The target was glutaredoxin from an Acidobacteriota bacterium.

Target sequence: MSSELKQQVEDLIVNNPVHVFMKGTPEWPQCGFSKATCDALRSIDVQFTATNVLEDLDDYRATLLDVAAWPTIPQVFIGGDFVGGCDIVLEMLRNGELEEKIGALTEE

Starting nanobody, numbered sequentially along the chain: QVQLVESGGGLVRTGGSLRLSCAASGSESKSYIFKWYRQAPGLQREWIATILRNGSTSYASSVEGRFTGSRENEETVYLYLNNLEPEDTAVYYCEVIVLATIKGYWGQGTQVTVSS

All structures and effects described here were computed, and none was confirmed by experiment.

## Candidate 1: N54Y and I97F

The N54Y/I97F variant was predicted to bind far less strongly than the starting design. In the binder, Ile97 of CDR3 had rested against the target's helical Gly103 and Thr106, while Asn54 of CDR2 only grazed Arg94 and Glu99. The variant could not be placed reliably; either new ring may have crowded the interface.

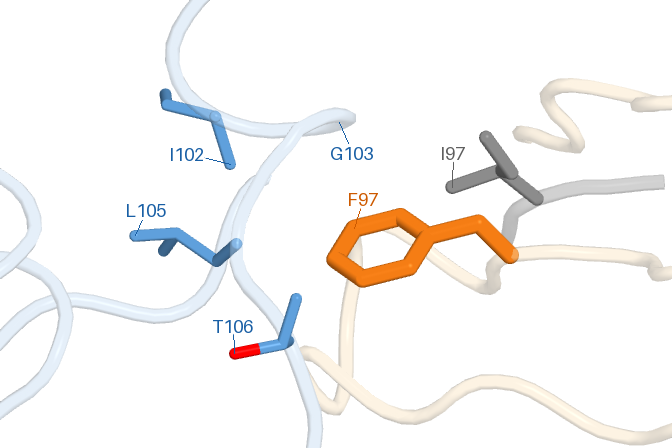
I97F near target Gly103 and Thr106, with the old side chain gray, the new one orange and target residues blue. The close-ups each come from a single predicted structure, whose polar contacts are dashed; the discussion ignores those that don't recur across predictions.

## Candidate 2: R53Y and L99I

Against the parent, still the starting design, R53Y with L99I sharply lowered predicted affinity. Binder Arg53 had hydrogen-bonded to the target's Ser43 backbone and lain against Ile44 and Glu99; binder Leu99 had contacted target Ile102. No dependable pose emerged. Losing a positive charge beside a glutamate plausibly hurt, though neither mutation was isolated.

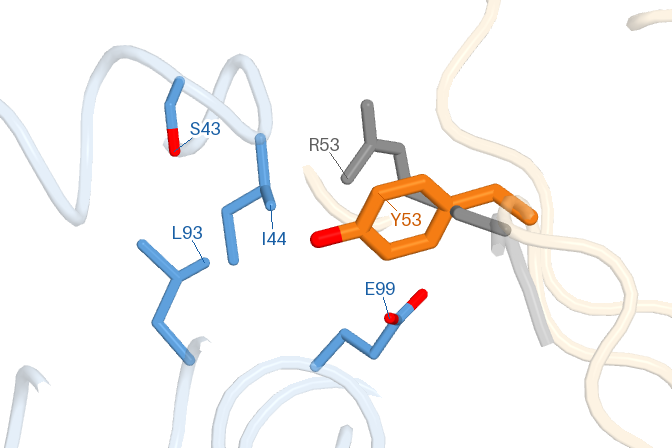
R53Y laid onto the parent's pose, near target Ser43, Ile44 and Glu99.

## Candidate 3: L99E and G104A

Under L99E and G104A, the modelled interface became much weaker, with no trustworthy pose. Binder Gly104 had only brushed target Thr106. Putting a carboxylate where Leu99 had met the target's hydrophobic Ile102 seemed the likelier problem.

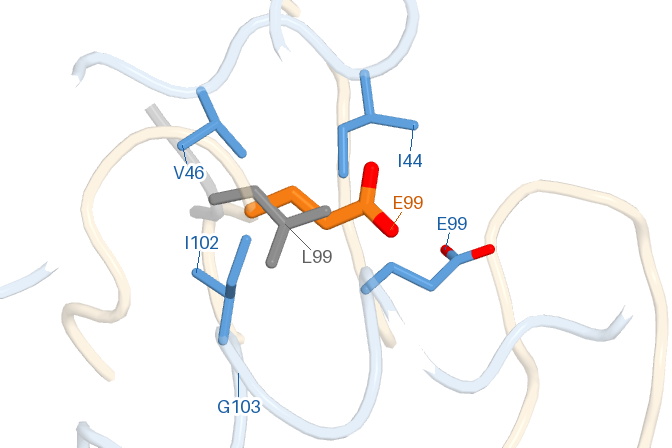
L99E laid onto the parent's pose, near target Ile44, Val46 and Ile102.

## Candidate 4: N54S and G104S

The N54S/G104S variant was predicted to bind more strongly than the parent. Binder Ser104 now packed against target Thr106, offering surface that glycine lacked, while Ser54 stayed marginal beside target Glu99. Binder Arg53 lost its hydrogen bond to the Ser43 backbone. The new packing may have helped, but the credit belonged to the pair, and both were carried forward.

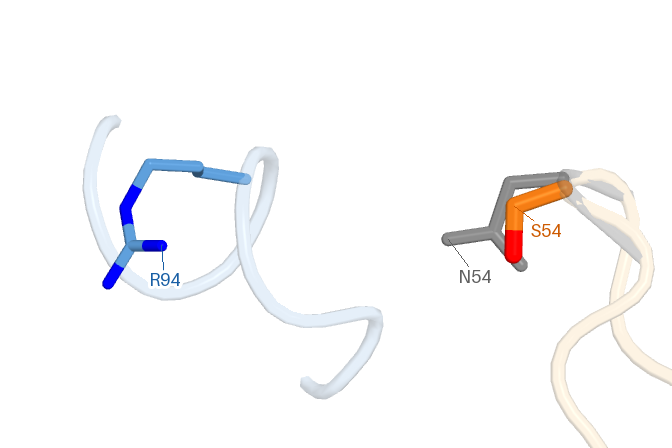
N54S near target Arg94.

## Candidate 5: L52F and A100S

Relative to the new parent, L52F with A100S greatly reduced predicted affinity. Binder Leu52 had sat against target Gly96, Glu99 and Glu100; phenylalanine kept the glutamates but lost Gly96. In CDR3, Ala100's packing on target Asp45 gave way to a serine that merely skimmed Asp45 and Gln47. Either loosening could have been costly.

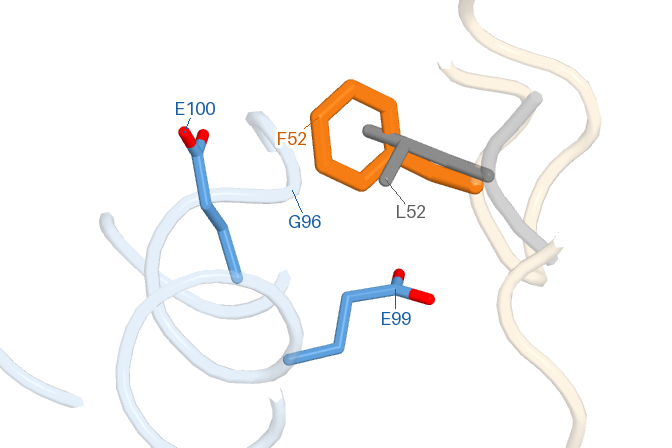
L52F near target Gly96, Glu99 and Glu100.

## Candidate 6: L52I and A100L

With L52I and A100L, the computed interface became weaker. Binder Ile52 retained only target Glu99, perhaps because its earlier branch point fitted less well. Leu100 still packed on target Asp45 and added main-chain hydrogen bonds to Asp45 and Gln47. Elsewhere, binder Arg53 regained its Ser43 bond, Glu95 bonded to Thr106, and binder Ile102 reached Val46, yet these gains did not rescue the variant.

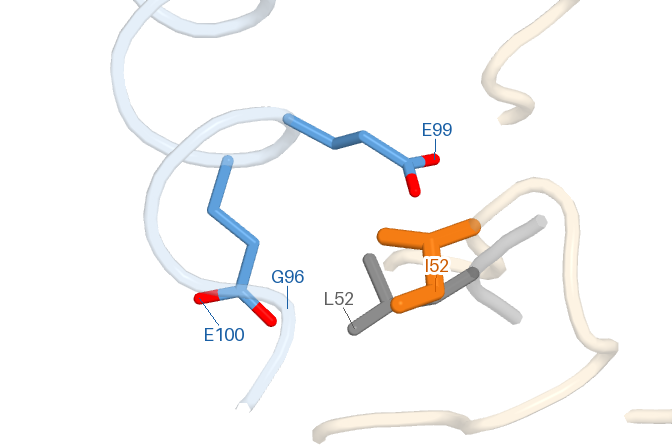
L52I near target Gly96, Glu99 and Glu100.

## Candidate 7: K103R

The K103R variant was predicted to bind about as strongly as the parent. Lysine and arginine at this CDR3 position both made only glancing contact with target Thr106, consistent with a peripheral site indifferent to the swap. Lys103 stayed.

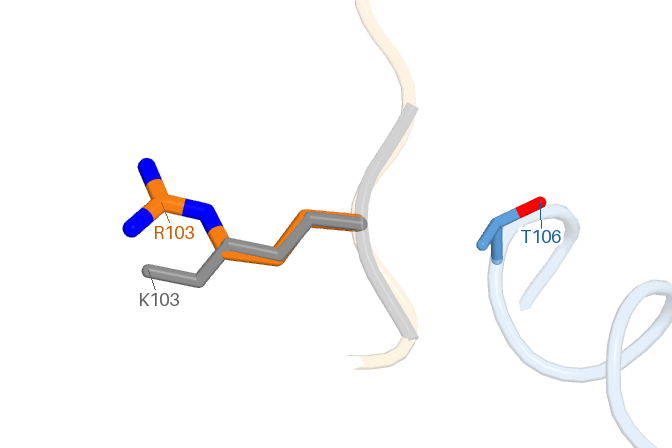
K103R near target Thr106.

## Candidate 8: I33R and E95L

Compared with the parent, I33R with E95L lowered predicted affinity steeply and left the pose unresolved. Ile33, in the binder's CDR1, had packed against target Glu99, while binder Glu95 scarcely reached Thr106. Arginine might seem a natural partner for glutamate, but it may have been too long here; the leucine could also have been responsible.

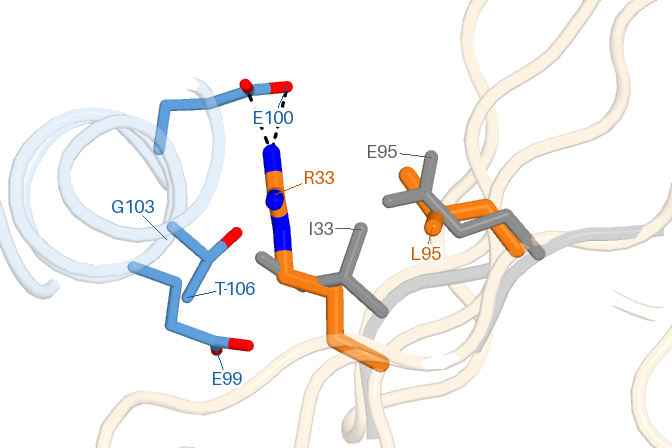
I33R and E95L near target Glu99, Glu100, Gly103 and Thr106.

## Candidate 9: A100K and S104Y

Under A100K and S104Y, the predicted interface weakened greatly. The binder's small Ala100 and Ser104 had fitted against target Asp45 and Thr106, respectively, and their replacements gave no reliable pose. Added bulk at either site may have outweighed any attraction between lysine and Asp45.

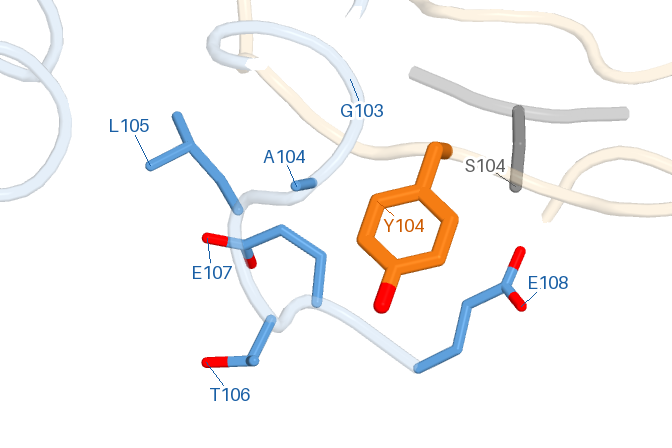
S104Y near target Leu105, Thr106 and Glu107.

## Candidate 10: L99M

The L99M variant was predicted to bind far less strongly than the parent. There, binder Leu99 had bridged target Ile44 and Ile102; methionine kept only Ile102. New contacts from binder Arg53 to Ser43, Ala100 to the Asp45 backbone and Ile102 to Val46 did not compensate. I inferred that this patch needed leucine's shape as well as its hydrophobicity.

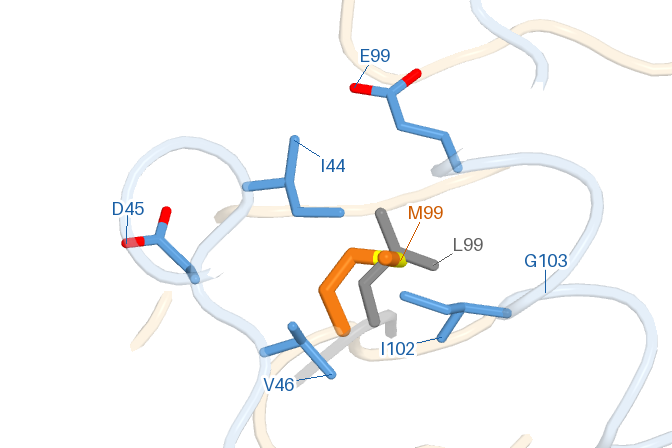
L99M near target Ile44, Val46 and Ile102.

## Candidate 11: L99P

With the parent as the baseline, L99P caused a large drop in predicted affinity, and no convincing pose remained. Proline probably could not reach target Ile44 and Ile102 as leucine had, and its ring may also have distorted CDR3.

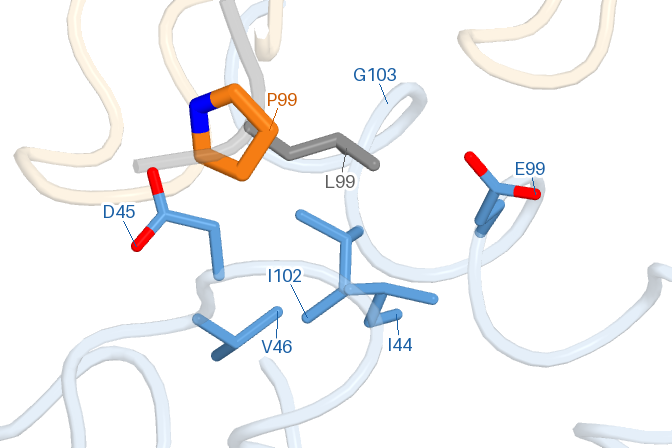
L99P near target Ile44, Val46 and Ile102.

## Candidate 12: Y32F

Under Y32F, the modelled interface became stronger. Neither ring at this CDR1 position touched the target consistently, so contacts did not explain the gain. Removing the hydroxyl may have altered how the loop sat. Phe32 joined Ser54 and Ser104 in the parent.

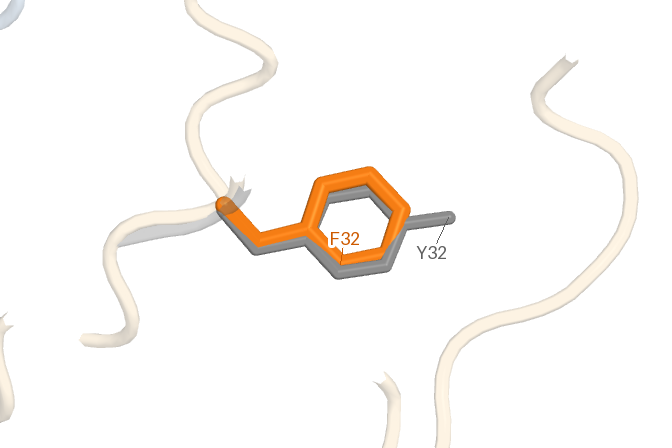
Y32F, with no target residue close enough to draw.

## Candidate 13: S104R

The S104R variant was expected to bind much less strongly than the updated parent. Arginine packed against target Thr106 just as serine had, leaving the loss unexplained by contacts. A long, charged side chain may simply have suited this spot poorly.

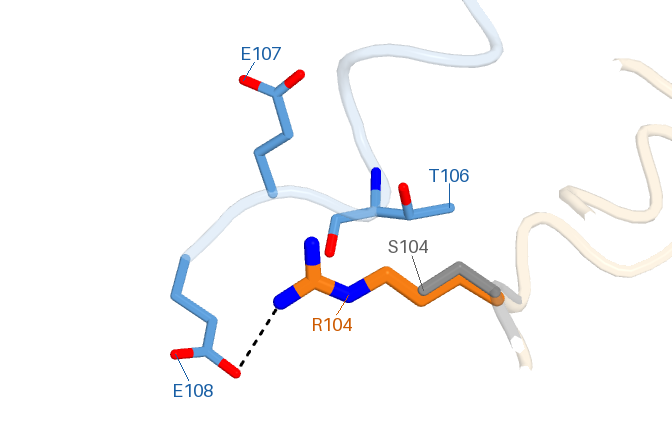
S104R near target Thr106, Glu107 and Glu108.

## Candidate 14: L52F and I102V

Against the parent, L52F with I102V cut predicted affinity severely, and the complex could not be modelled with confidence. Binder Leu52 had contacted target Glu99 and Glu100, and binder Ile102 had nestled against the target's Pro17, Ile102 and Leu105. Valine may have underfilled that hydrophobic patch, but Phe52 had already appeared in a much weaker prediction.

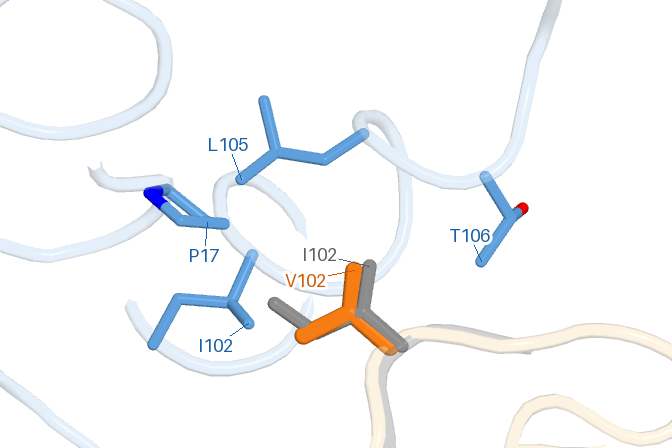
I102V near target Pro17, Ile102 and Leu105.

## Candidate 15: S54N and S56D

With S54N and S56D, the predicted interface became weaker. Neither CDR2 position held a steady target contact before or after. Aspartate may have been repelled by the acidic face that CDR2 approached, or restoring Asn54 may have undone an earlier benefit.

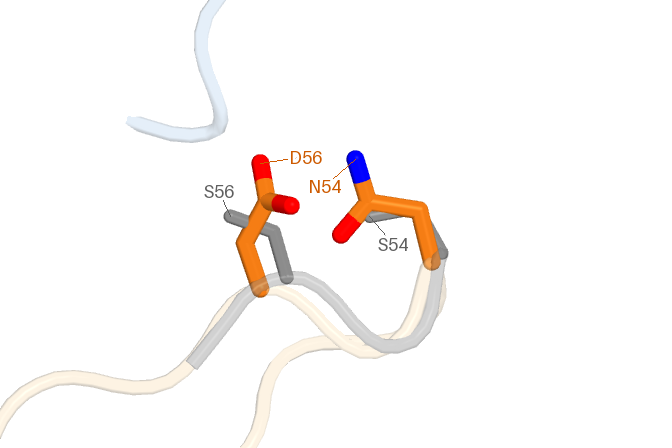
S54N and S56D, with no target residue close enough to draw.

## Candidate 16: E95P and S104I

The E95P/S104I variant was predicted to bind more strongly than the parent. Binder Pro95 gave up glutamate's faint contact with target Thr106, while Ile104 kept serine's packing there. Isoleucine may have matched the threonine's methyl group better, and proline may have stiffened the base of CDR3 while removing a negative charge. Their contributions were not separated, and both were kept.

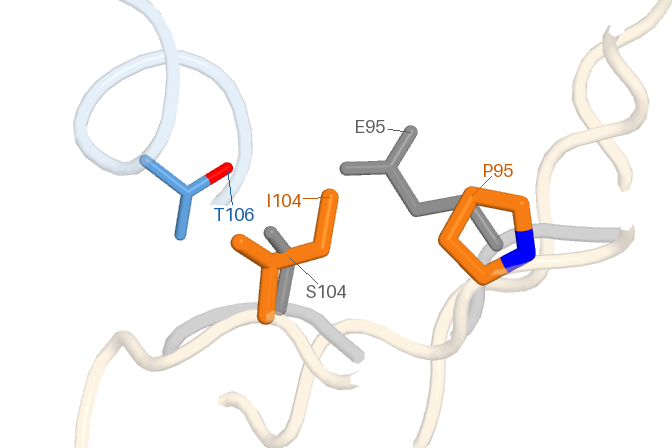
S104I and E95P near target Thr106.

## Candidate 17: S29R and A100V

Relative to that parent, S29R with A100V greatly lowered predicted affinity. Binder Ser29 had hydrogen-bonded to target Asp45, whereas arginine found no steady partner despite its complementary charge. Val100 packed against Asp45 and Gln47, but CDR1 appeared to shift: Ser31 traded its bond to the Ile44 backbone for packing on Asp45, and Ile33 lost target Glu99. That disruption plausibly caused the decline.

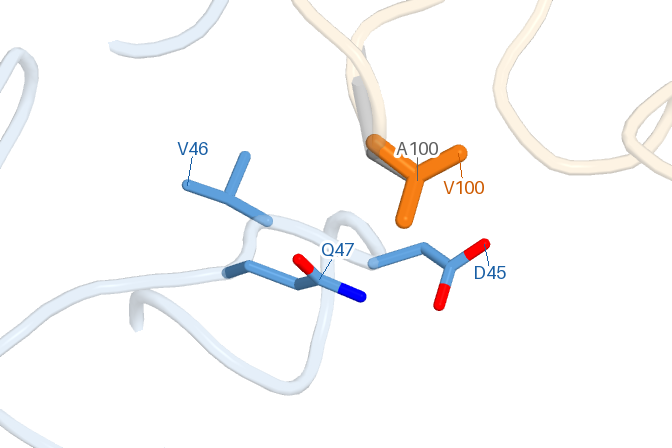
A100V near target Asp45, Val46 and Gln47.

## The best design and what the target favored

Candidate 16 was best overall, differing from the start by Y32F, N54S, E95P and G104I. It had a confidently modelled interface and was predicted to bind far more strongly than the starting nanobody.

Final sequence: QVQLVESGGGLVRTGGSLRLSCAASGSESKSFIFKWYRQAPGLQREWIATILRSGSTSYASSVEGRFTGSRENEETVYLYLNNLEPEDTAVYYCPVIVLATIKIYWGQGTQVTVSS

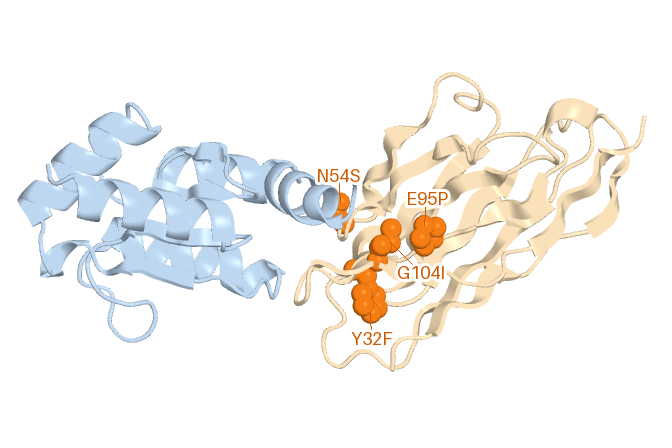
The final complex, with the target pale blue, the binder pale orange and side chains differing from the start as orange spheres.

The predictions favored aliphatic CDR3 side chains against the target's C-terminal helix: binder Ile97 on Gly103 and Thr106, Leu99 on target Ile102, and binder Ile102 on Pro17, Ile102 and Leu105. Leu99 was the clearest requirement, since methionine and proline each fared badly alone. Position 104 accommodated serine or isoleucine against Thr106, but disfavored arginine.

Around this core, the favored design kept small binder residues along the target's Ile44–Asp45 stretch, with Ser29 and Ser31 making hydrogen bonds and Ala100 packing. Binder Ile33, Leu52 and Arg53 gathered around target Glu99, and Lys35 formed a salt bridge with Glu107. Away from direct contact, phenylalanine was preferred over tyrosine at position 32.

The predictions argued against reshaping these close contacts or adding long cations merely because the target was acidic, although much of that evidence came from paired mutations. Extra hydrogen bonds did not guarantee improvement; the gains came from changes at the margins that left the hydrophobic core intact.